User: The target is peptide methionine sulfoxide reductase MsrA, from Clostridia.

Target sequence: MNAYFACGCFWCITPVFIENGAQRVTCGYCGGAEENPGYAEVKAQLTSHRETVELEYDETRVSFADLCDVFLANVDPTDGGGQFIDRGRSYTLAVYYSDERERSVAAAKIAEWEKANGAKAHIALEPLGRFYPAEEEHQDYYKKEPESFAREMRESGREKKLKNI

Starting minibinder: MSPEEFADRVIALLEEEQSDDPPMSIEKIEEFLERAIRRMLKAFGDNEETQRLIERLRREARRIYREGERRRREKAAAQ

This is the structural model for those sequences.
Amino acid sequence: MNAYFACGCFWCITPVFIENGAQRVTCGYCGGAEENPGYAEVKAQLTSHRETVELEYDETRVSFADLCDVFLANVDPTDGGGQFIDRGRSYTLAVYYSDERERSVAAAKIAEWEKANGAKAHIALEPLGRFYPAEEEHQDYYKKEPESFAREMRESGREKKLKNI
Amino acid sequence: MSPEEFADRVIALLEEEQSDDPPMSIEKIEEFLERAIRRMLKAFGDNEETQRLIERLRREARRIYREGERRRREKAAAQ
């Protein structure tokens, strides 16, 4: 099974999903109309794509609903302009659903979050379009550049959010 | 987004990347610039305005790269 979440910086969220049941995480771009986007174009906000992770998971071990819980616990849904230090549309939140079941589950999870927190969730809920995998250098970045990754997690403020889960 | 705002975003990314360590290579700068130009033309058409902005982008990309190389050379010489 595959699931698609835009969580802000796709480097930062990759190990979170691995630790919470994803068998594979692929960083990429989704939700825009532009074909064959590159990292610099998306980072420069030249496209309508979001940084997005493709999660491969075994539905007998972790449900799509469980992955929605992981998503909501590791982002700031009150932030409609990006995530933490990362500003712009490409860093805004979305769930890209593959069918009506996923749409219904994600919608319910978002509504539950809004009720529990008394706030509007700035999360787009959209049908899955084409997912473009990012360049190989962006895959598994936390393993390739562990010191740089750890510094970014601390300096961005996301590390503090993750510790409070 | 206007064509001018689009060009400003291209320049801003190039300036950010040249101040980073390590900076974007000349090959990656050229690849990014050509992709950005193709998107500008697709979004706004091939006309006098977009051609002036493309000329500006090529000029600014060269300036930003040369200034970045000079700063790194001067920093290395001072150490």
């Amino acid at each position: 099974m595959n699931a698609y979440f835009a969580c802000g910086c796709f480097w930062c969220i990759t190990p979170v999903f691995i630790e919470n049941g994803a068998q594979r995480v692929t960083c990429g771009y989704c939700g825009g109309a532009e074909e064959n986007p590159g990292y610099a174009e998306v980072k420069a906000q030249l496209t309508s794509h979001r940084e997005t992770v493709e999660l491969e998971y075994d539905e007998t071990r972790v449900s799509f609903a469980d992955l929605c819980d992981v998503f909501l616990a590791n982002v700031d849904p009150t932030d409609g302009g990006g995530q933490f230090i990362d500003r712009g549309r490409s860093y805004t939140l979305a769930v890209y659903y593959s069918d009506e079941r996923e749409r219904s589950v994600a919608a319910a999870k978002i509504a539950e979050w809004e009720k529990a927190n008394g706030a509007k969730a700035h999360i787009a809920l959209e049908p899955l379009g084409r997912f473009y995998p990012a360049e190989e250098e962006h895959q598994d970045y936390y393993k390739k550049e562990p010191e740089s990754f750890a510094r970014e997690m601390r300096e961005s403020g996301r590390e503090k959010k993750l510790k409070n889960i | 987004m206007s064509p001018e705002e689009f060009a400003d975003r291209v320049i801003a990314l190039l300036e950010e990347e040249q101040s980073d360590d390590p900076p974007m290579s000349i090959e990656k700068i050229e690849e990014f610039l050509e992709r950005a130009i193709r998107r500008m033309l697709k979004a706004f058409g091939d006309n006098e305005e977009t051609q002036r902005l493309i000329e500006r982008l090529r000029r600014e990309a060269r300036r930003i790269y040369r200034e970045g190389e000079r700063r790194r050379r001067e920093k290395a010489a001072a150490q």

All structures and binding effects here are computed rather than measured, with each mutant judged by a model's score for the interface.

What does arginine in place of the binder's Lys75 do?

Advisor: Lys75, in helix 3, has no lasting contact with the target. The mutation is predicted to be harmless. Arginine keeps the charge and also finds no partner. The starting design remains the reference, the best design so far.

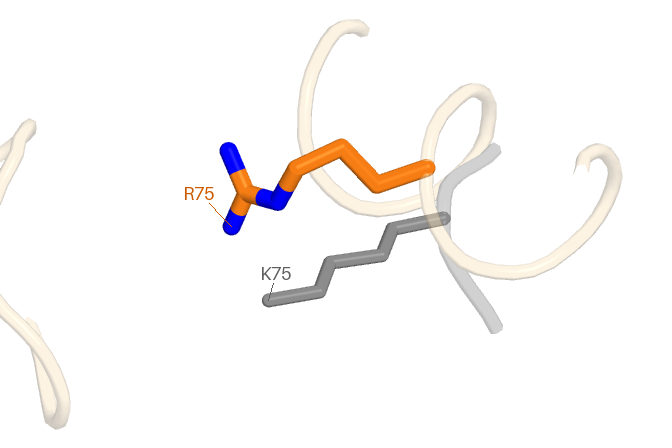
Arginine (orange) in place of binder Lys75 (gray), with no target residue, otherwise blue, near enough to draw. Throughout, dashed lines are the polar contacts of just the one model drawn; some don't hold up in repeat predictions, and the text doesn't count them.

User: What about tyrosine in place of Phe6, asparagine in place of Arg9, aspartate in place of Glu16 and serine in place of Arg35?

Advisor: In helix 1, Phe6 touches target Leu46, Arg9 touches target Gln45 and Leu46, and Glu16 pairs with target Lys43. In helix 2, Arg35 holds target Asn36 and Glu41. This mutant is far inferior by the score. It has no reliable bound structure, and no single mutation can be blamed.

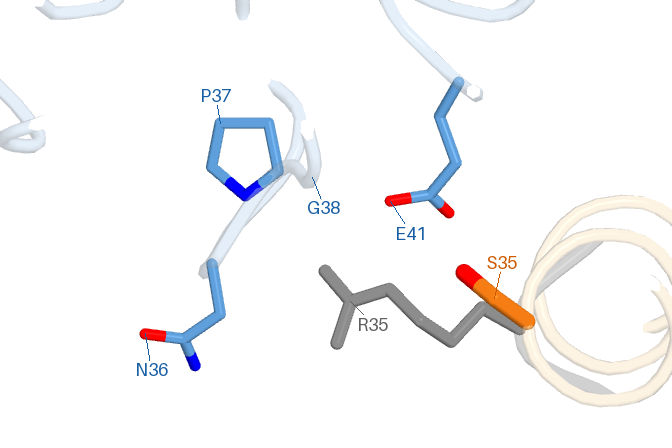
Serine in place of Arg35, overlaid on the reference pose near target Asn36, Pro37, Gly38 and Glu41.

User: And isoleucine in place of Val10?

Advisor: Val10, in helix 1, rests against target Leu46. The mutation is predicted to destabilize the complex greatly, leaving the binder's placement uncertain. The extra methyl group may be hard to accommodate among these particular neighbors.

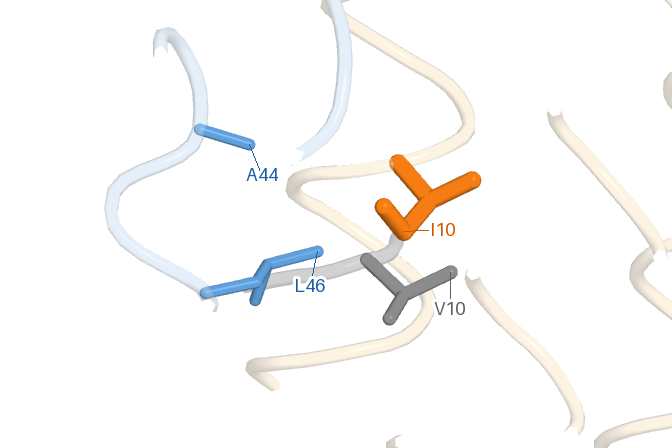
Isoleucine in place of Val10, beside target Ala44 and Leu46.

User: How does glycine in place of Arg39 fare?

Advisor: Arg39, in helix 2, forms a salt bridge with target Glu41, hydrogen-bonds to the backbone of target Glu35, and touches target Glu34 and Thr47. Glycine is predicted to be harmful, and no dependable pose emerges. It removes a positive charge facing an acidic patch and may also loosen the helix.

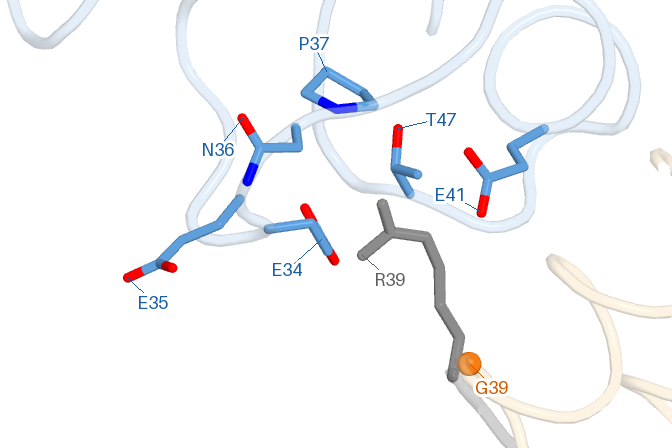
Glycine in place of Arg39, overlaid on the reference pose near target Glu34, Glu35, Glu41 and Thr47.

User: What about arginine in place of Glu49?

Advisor: Glu49, in helix 3, has no regular target partner. The mutant is superior by the score and becomes the reference. Arg49 has no partner either, and binder Arg39 loses contact with target Thr47, so the contacts do not explain the gain.

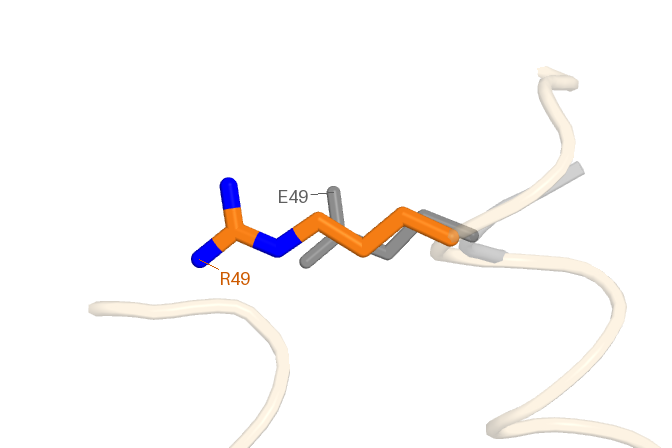
Arginine in place of Glu49, with no target residue near enough to draw.

User: And serine in place of Gln18?

Advisor: Gln18, in helix 1, does not consistently touch the target. The mutation is predicted to destabilize the complex. Serine adds no contact, and its weaker preference for helices is one possible cause.

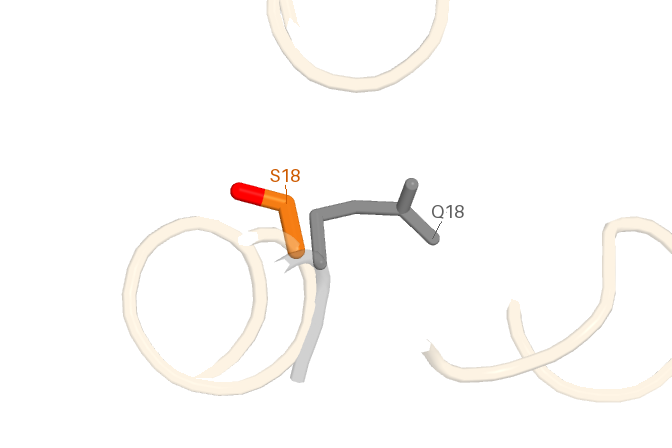
Serine in place of Gln18, with no target residue within drawing range.

User: What about tryptophan in place of Phe6, serine in place of Arg9, phenylalanine in place of Leu13 and isoleucine in place of Arg39?

Advisor: Phe6 and Arg9 meet target Leu46, Leu13 covers target Ala40, Lys43 and Ala44, and Arg39 pairs with target Glu41. The combination is predicted to be very harmful, with no trustworthy pose. Losing both arginines' hydrogen bonds may matter, but the effects cannot be separated.

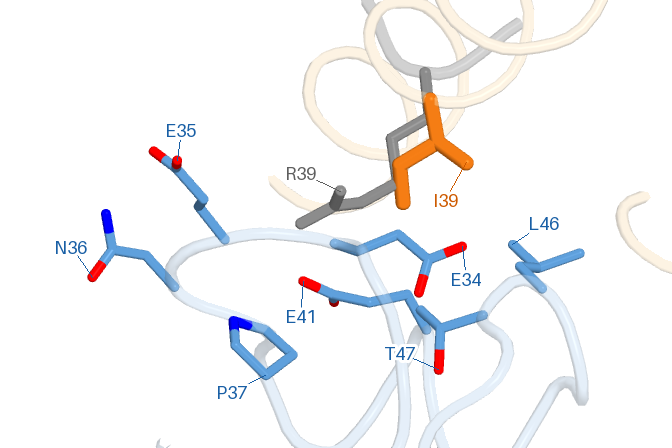
Isoleucine in place of Arg39, near target Glu34, Glu35, Glu41 and Thr47.

User: Suppose we put glutamine in place of Arg9, phenylalanine in place of Leu13, tyrosine in place of Lys28 and methionine in place of Phe32?

Advisor: Arg9 contacts target Gln45 and Leu46, and Leu13 target Ala40, Lys43 and Ala44. In helix 2, Lys28 pairs with target Glu137, while Phe32 lies against target Ala40, Glu41 and Leu46. By the score, this mutant is far inferior. Its placement is unresolved, perhaps because the contact faces of both helices change together.

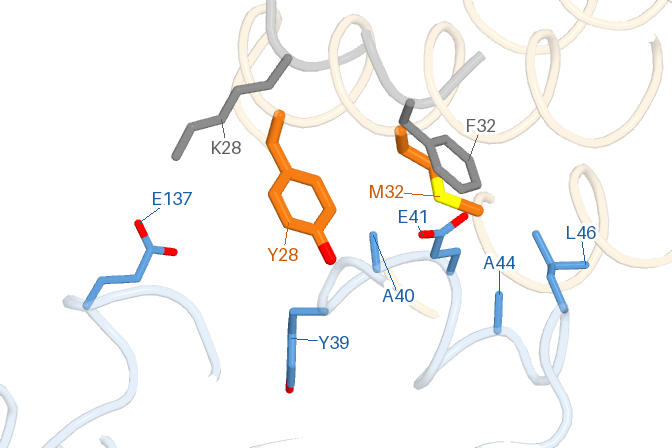
Methionine in place of Phe32 and tyrosine in place of Lys28, near target Ala40, Glu41, Leu46 and Glu137.

User: What does alanine in place of Arg9 do alone?

Advisor: Arg9 hydrogen-bonds to the backbone of target Gln45 and lies along that residue and Leu46. Strong destabilization is predicted, with no clear bound arrangement. Alanine lacks both the reach and the hydrogen-bonding side chain, which probably explains the loss.

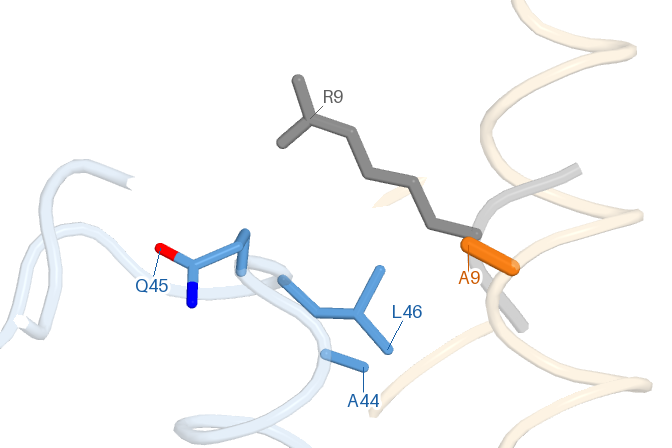
Alanine in place of Arg9, beside target Ala44, Gln45 and Leu46.

User: And arginine in place of Asp20?

Advisor: Asp20 sits in a binder loop without a stable target contact. On this reference, the charge reversal is predicted to be very harmful. The mutant cannot be placed reliably, and the contacts offer no explanation.

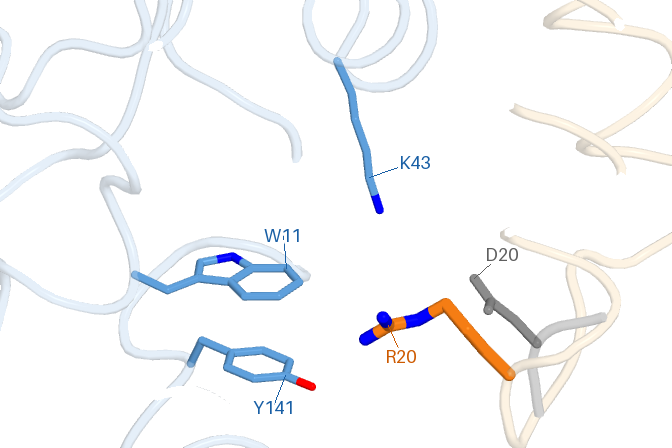
Arginine in place of Asp20, with target Trp11, Lys43 and Tyr141.

User: What about arginine in place of Glu16, leucine in place of Gln18, glycine in place of Pro23 and arginine in place of Glu55?

Advisor: Glu16 forms a salt bridge with target Lys43, while Gln18, loop residue Pro23 and Glu55 in helix 3 lack regular target partners. The mutant is far inferior by the score and has no settled pose. Repulsion from target Lys43 or a floppier binder loop could contribute.

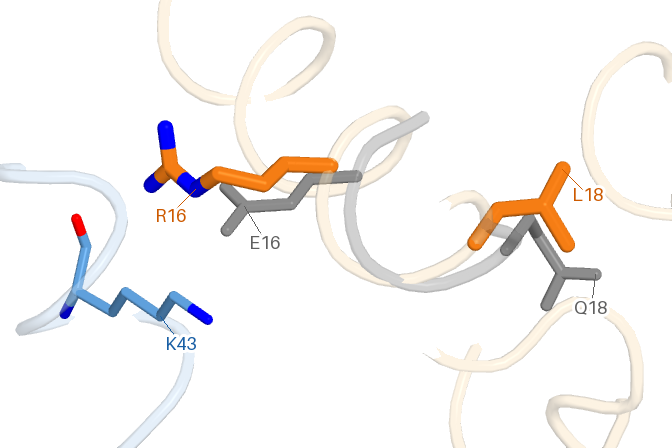
Arginine in place of Glu16 and leucine in place of Gln18, overlaid on the reference pose with target Lys43.

User: How about tyrosine in place of Leu13?

Advisor: Leu13, in helix 1, covers Ala40, Lys43 and Ala44 on a target helix. Tyrosine is predicted to stabilize the complex and joins Arg49 in the reference. It touches the same residues, and its ring may cover the small alanines more fully. Meanwhile, binder Arg9 loses contact with target Leu46, and binder Glu16 loses its salt bridge to target Lys43.

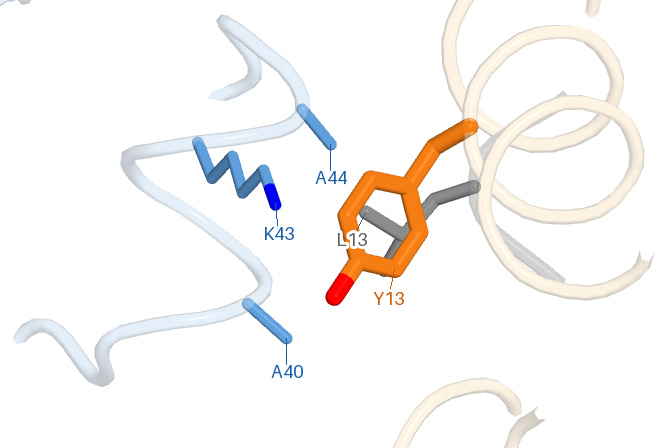
Tyrosine in place of Leu13, beside target Ala40, Lys43 and Ala44.

User: And glutamate in place of Lys28?

Advisor: In this reference, Lys28 no longer pairs consistently with target Glu137. The mutant is about level by the score, so lysine stays. Glu28 also lacks a partner, suggesting that charge here matters little.

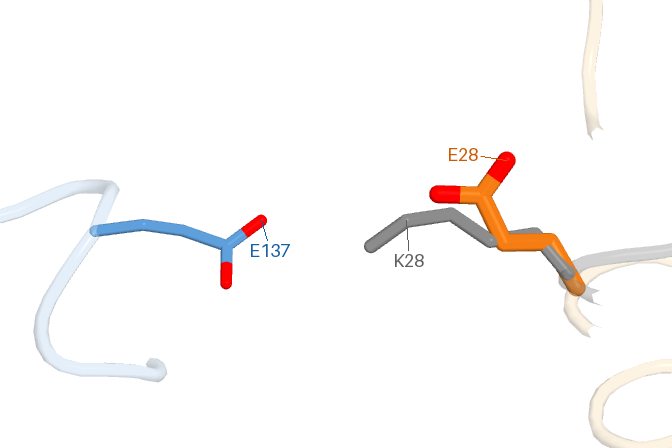
Glutamate in place of Lys28, with target Glu137.

User: What does isoleucine in place of Val10 do on this reference?

Advisor: Val10 still touches target Leu46. This time the mutation is predicted to be harmless, though it is not kept. Isoleucine preserves the contact. The binder has acquired Arg49 and Tyr13 since the earlier attempt, so tolerance apparently depends on the rest of the sequence.

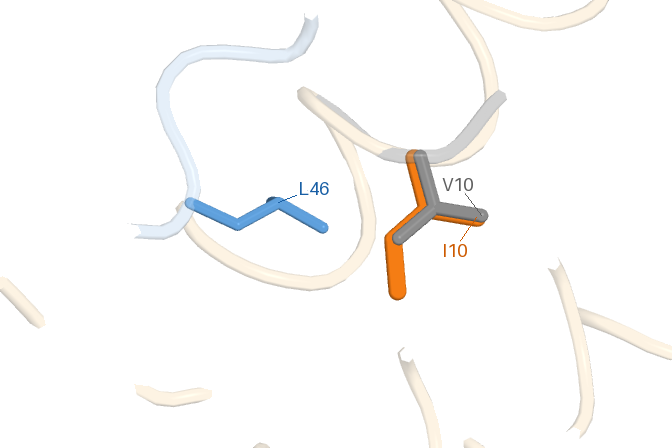
Isoleucine in place of Val10, beside target Leu46.

User: What about phenylalanine in place of Tyr13, arginine in place of Asp20, proline in place of Asp21 and isoleucine in place of Leu57?

Advisor: Tyr13 covers target Ala40, Lys43 and Ala44, while the loop aspartates and Leu57 in helix 3 have no lasting target contacts. The combination is predicted to be helpful, and all four mutations enter the reference. Phe13 keeps the same partners, suggesting the hydroxyl is dispensable, and the others gain none. No mutation can take sole credit, and Arg20, very harmful alone in the earlier prediction, is accommodated here.

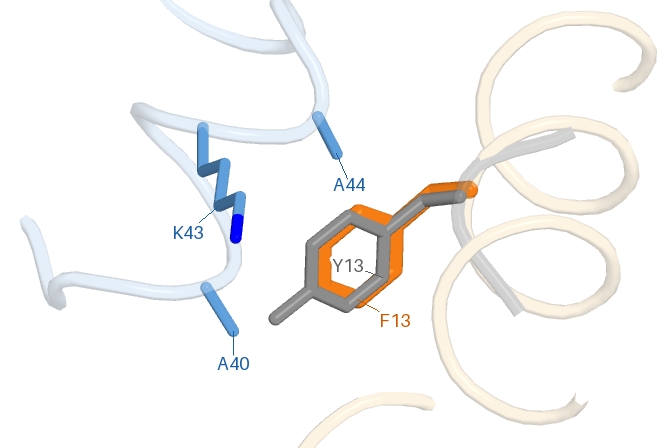
Phenylalanine in place of Tyr13, beside target Ala40, Lys43 and Ala44.

User: And valine in place of Phe6?

Advisor: Phe6 leans on target Leu46. Valine is predicted to destabilize the complex severely. It only grazes that leucine, and binder Arg9 shifts its packing from target Gln45 to Leu46. Valine is probably too short to replace the ring.

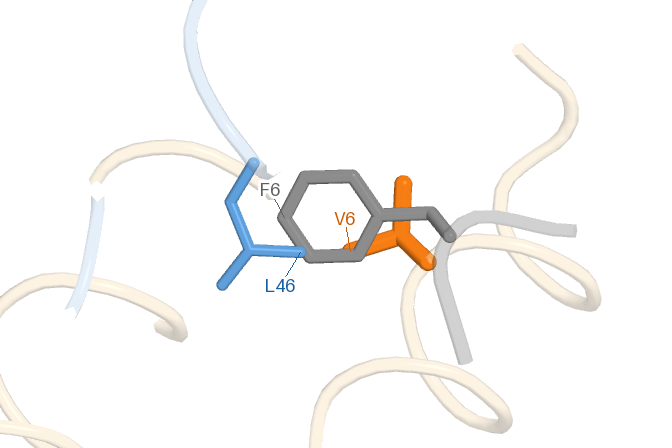
Valine in place of Phe6, beside target Leu46.

User: What about leucine in place of Phe6, valine in place of Arg9, tryptophan in place of Phe13 and phenylalanine in place of Arg35?

Advisor: Phe6 meets target Leu46, Arg9 target Gln45, and Phe13 target Ala40, Lys43 and Ala44. Arg35 hydrogen-bonds to the backbone of target Asn36 and pairs with target Glu41. The mutant is far inferior by the score, with no credible pose. Losing both arginines' polar contacts is a plausible cause, though neither is isolated.

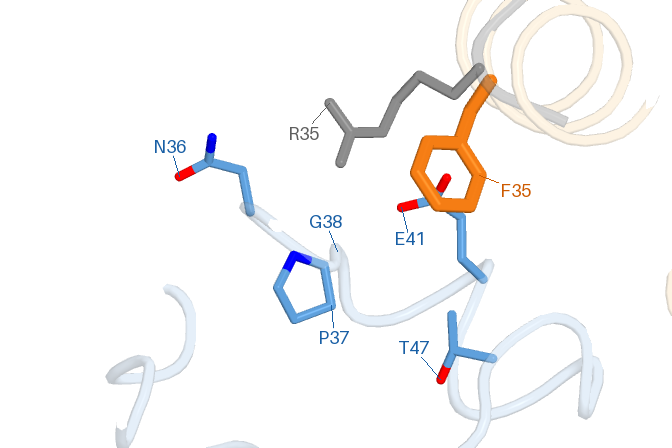
Phenylalanine in place of Arg35, overlaid on the reference pose near target Asn36, Pro37, Gly38, Glu41 and Thr47.

User: Which design is best overall, and what does this target want?

Advisor: The best carries Phe13, Arg20, Pro21, Arg49 and Ile57. It is far superior to the start by the score, and its interface is confidently predicted.

Its sequence: MSPEEFADRVIAFLEEEQSRPPPMSIEKIEEFLERAIRRMLKAFGDNERTQRLIERIRREARRIYREGERRRREKAAAQ

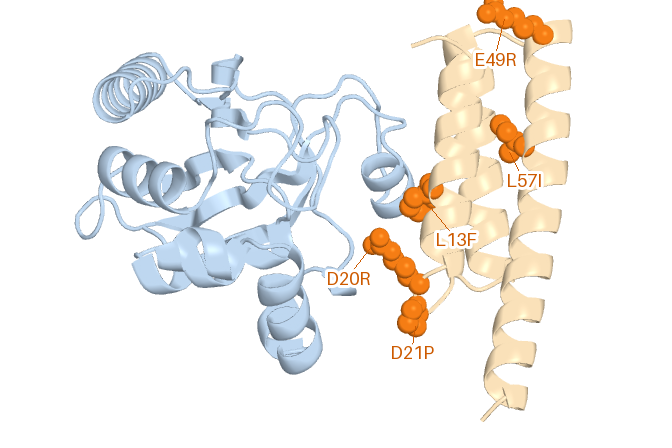
The whole final complex, with the target pale blue, the binder pale orange and side chains differing from the start as orange spheres.

The predictions favor a hydrophobic face over target Ala40, Ala44 and Leu46. The binder supplies it with phenylalanine at 6 and 32, valine at 10, and phenylalanine or tyrosine at 13. Around that face, binder Arg9 reaches the backbone of target Gln45, and binder Glu17 pairs with target Lys43. Binder Arg35 and Arg39 share target Glu41 while hydrogen-bonding to the target's loop backbone. Single mutations support the roles of positions 6, 9, 13 and 39, whereas those of 17, 32 and 35 rest mainly on modelled contacts.

The predictions disfavor small side chains at binder positions 6, 9 and 39, serine at 18, and replacing several interface residues at once. Isoleucine at 10 and arginine at 20 depend on the surrounding sequence, so each needs reassessing whenever the design changes.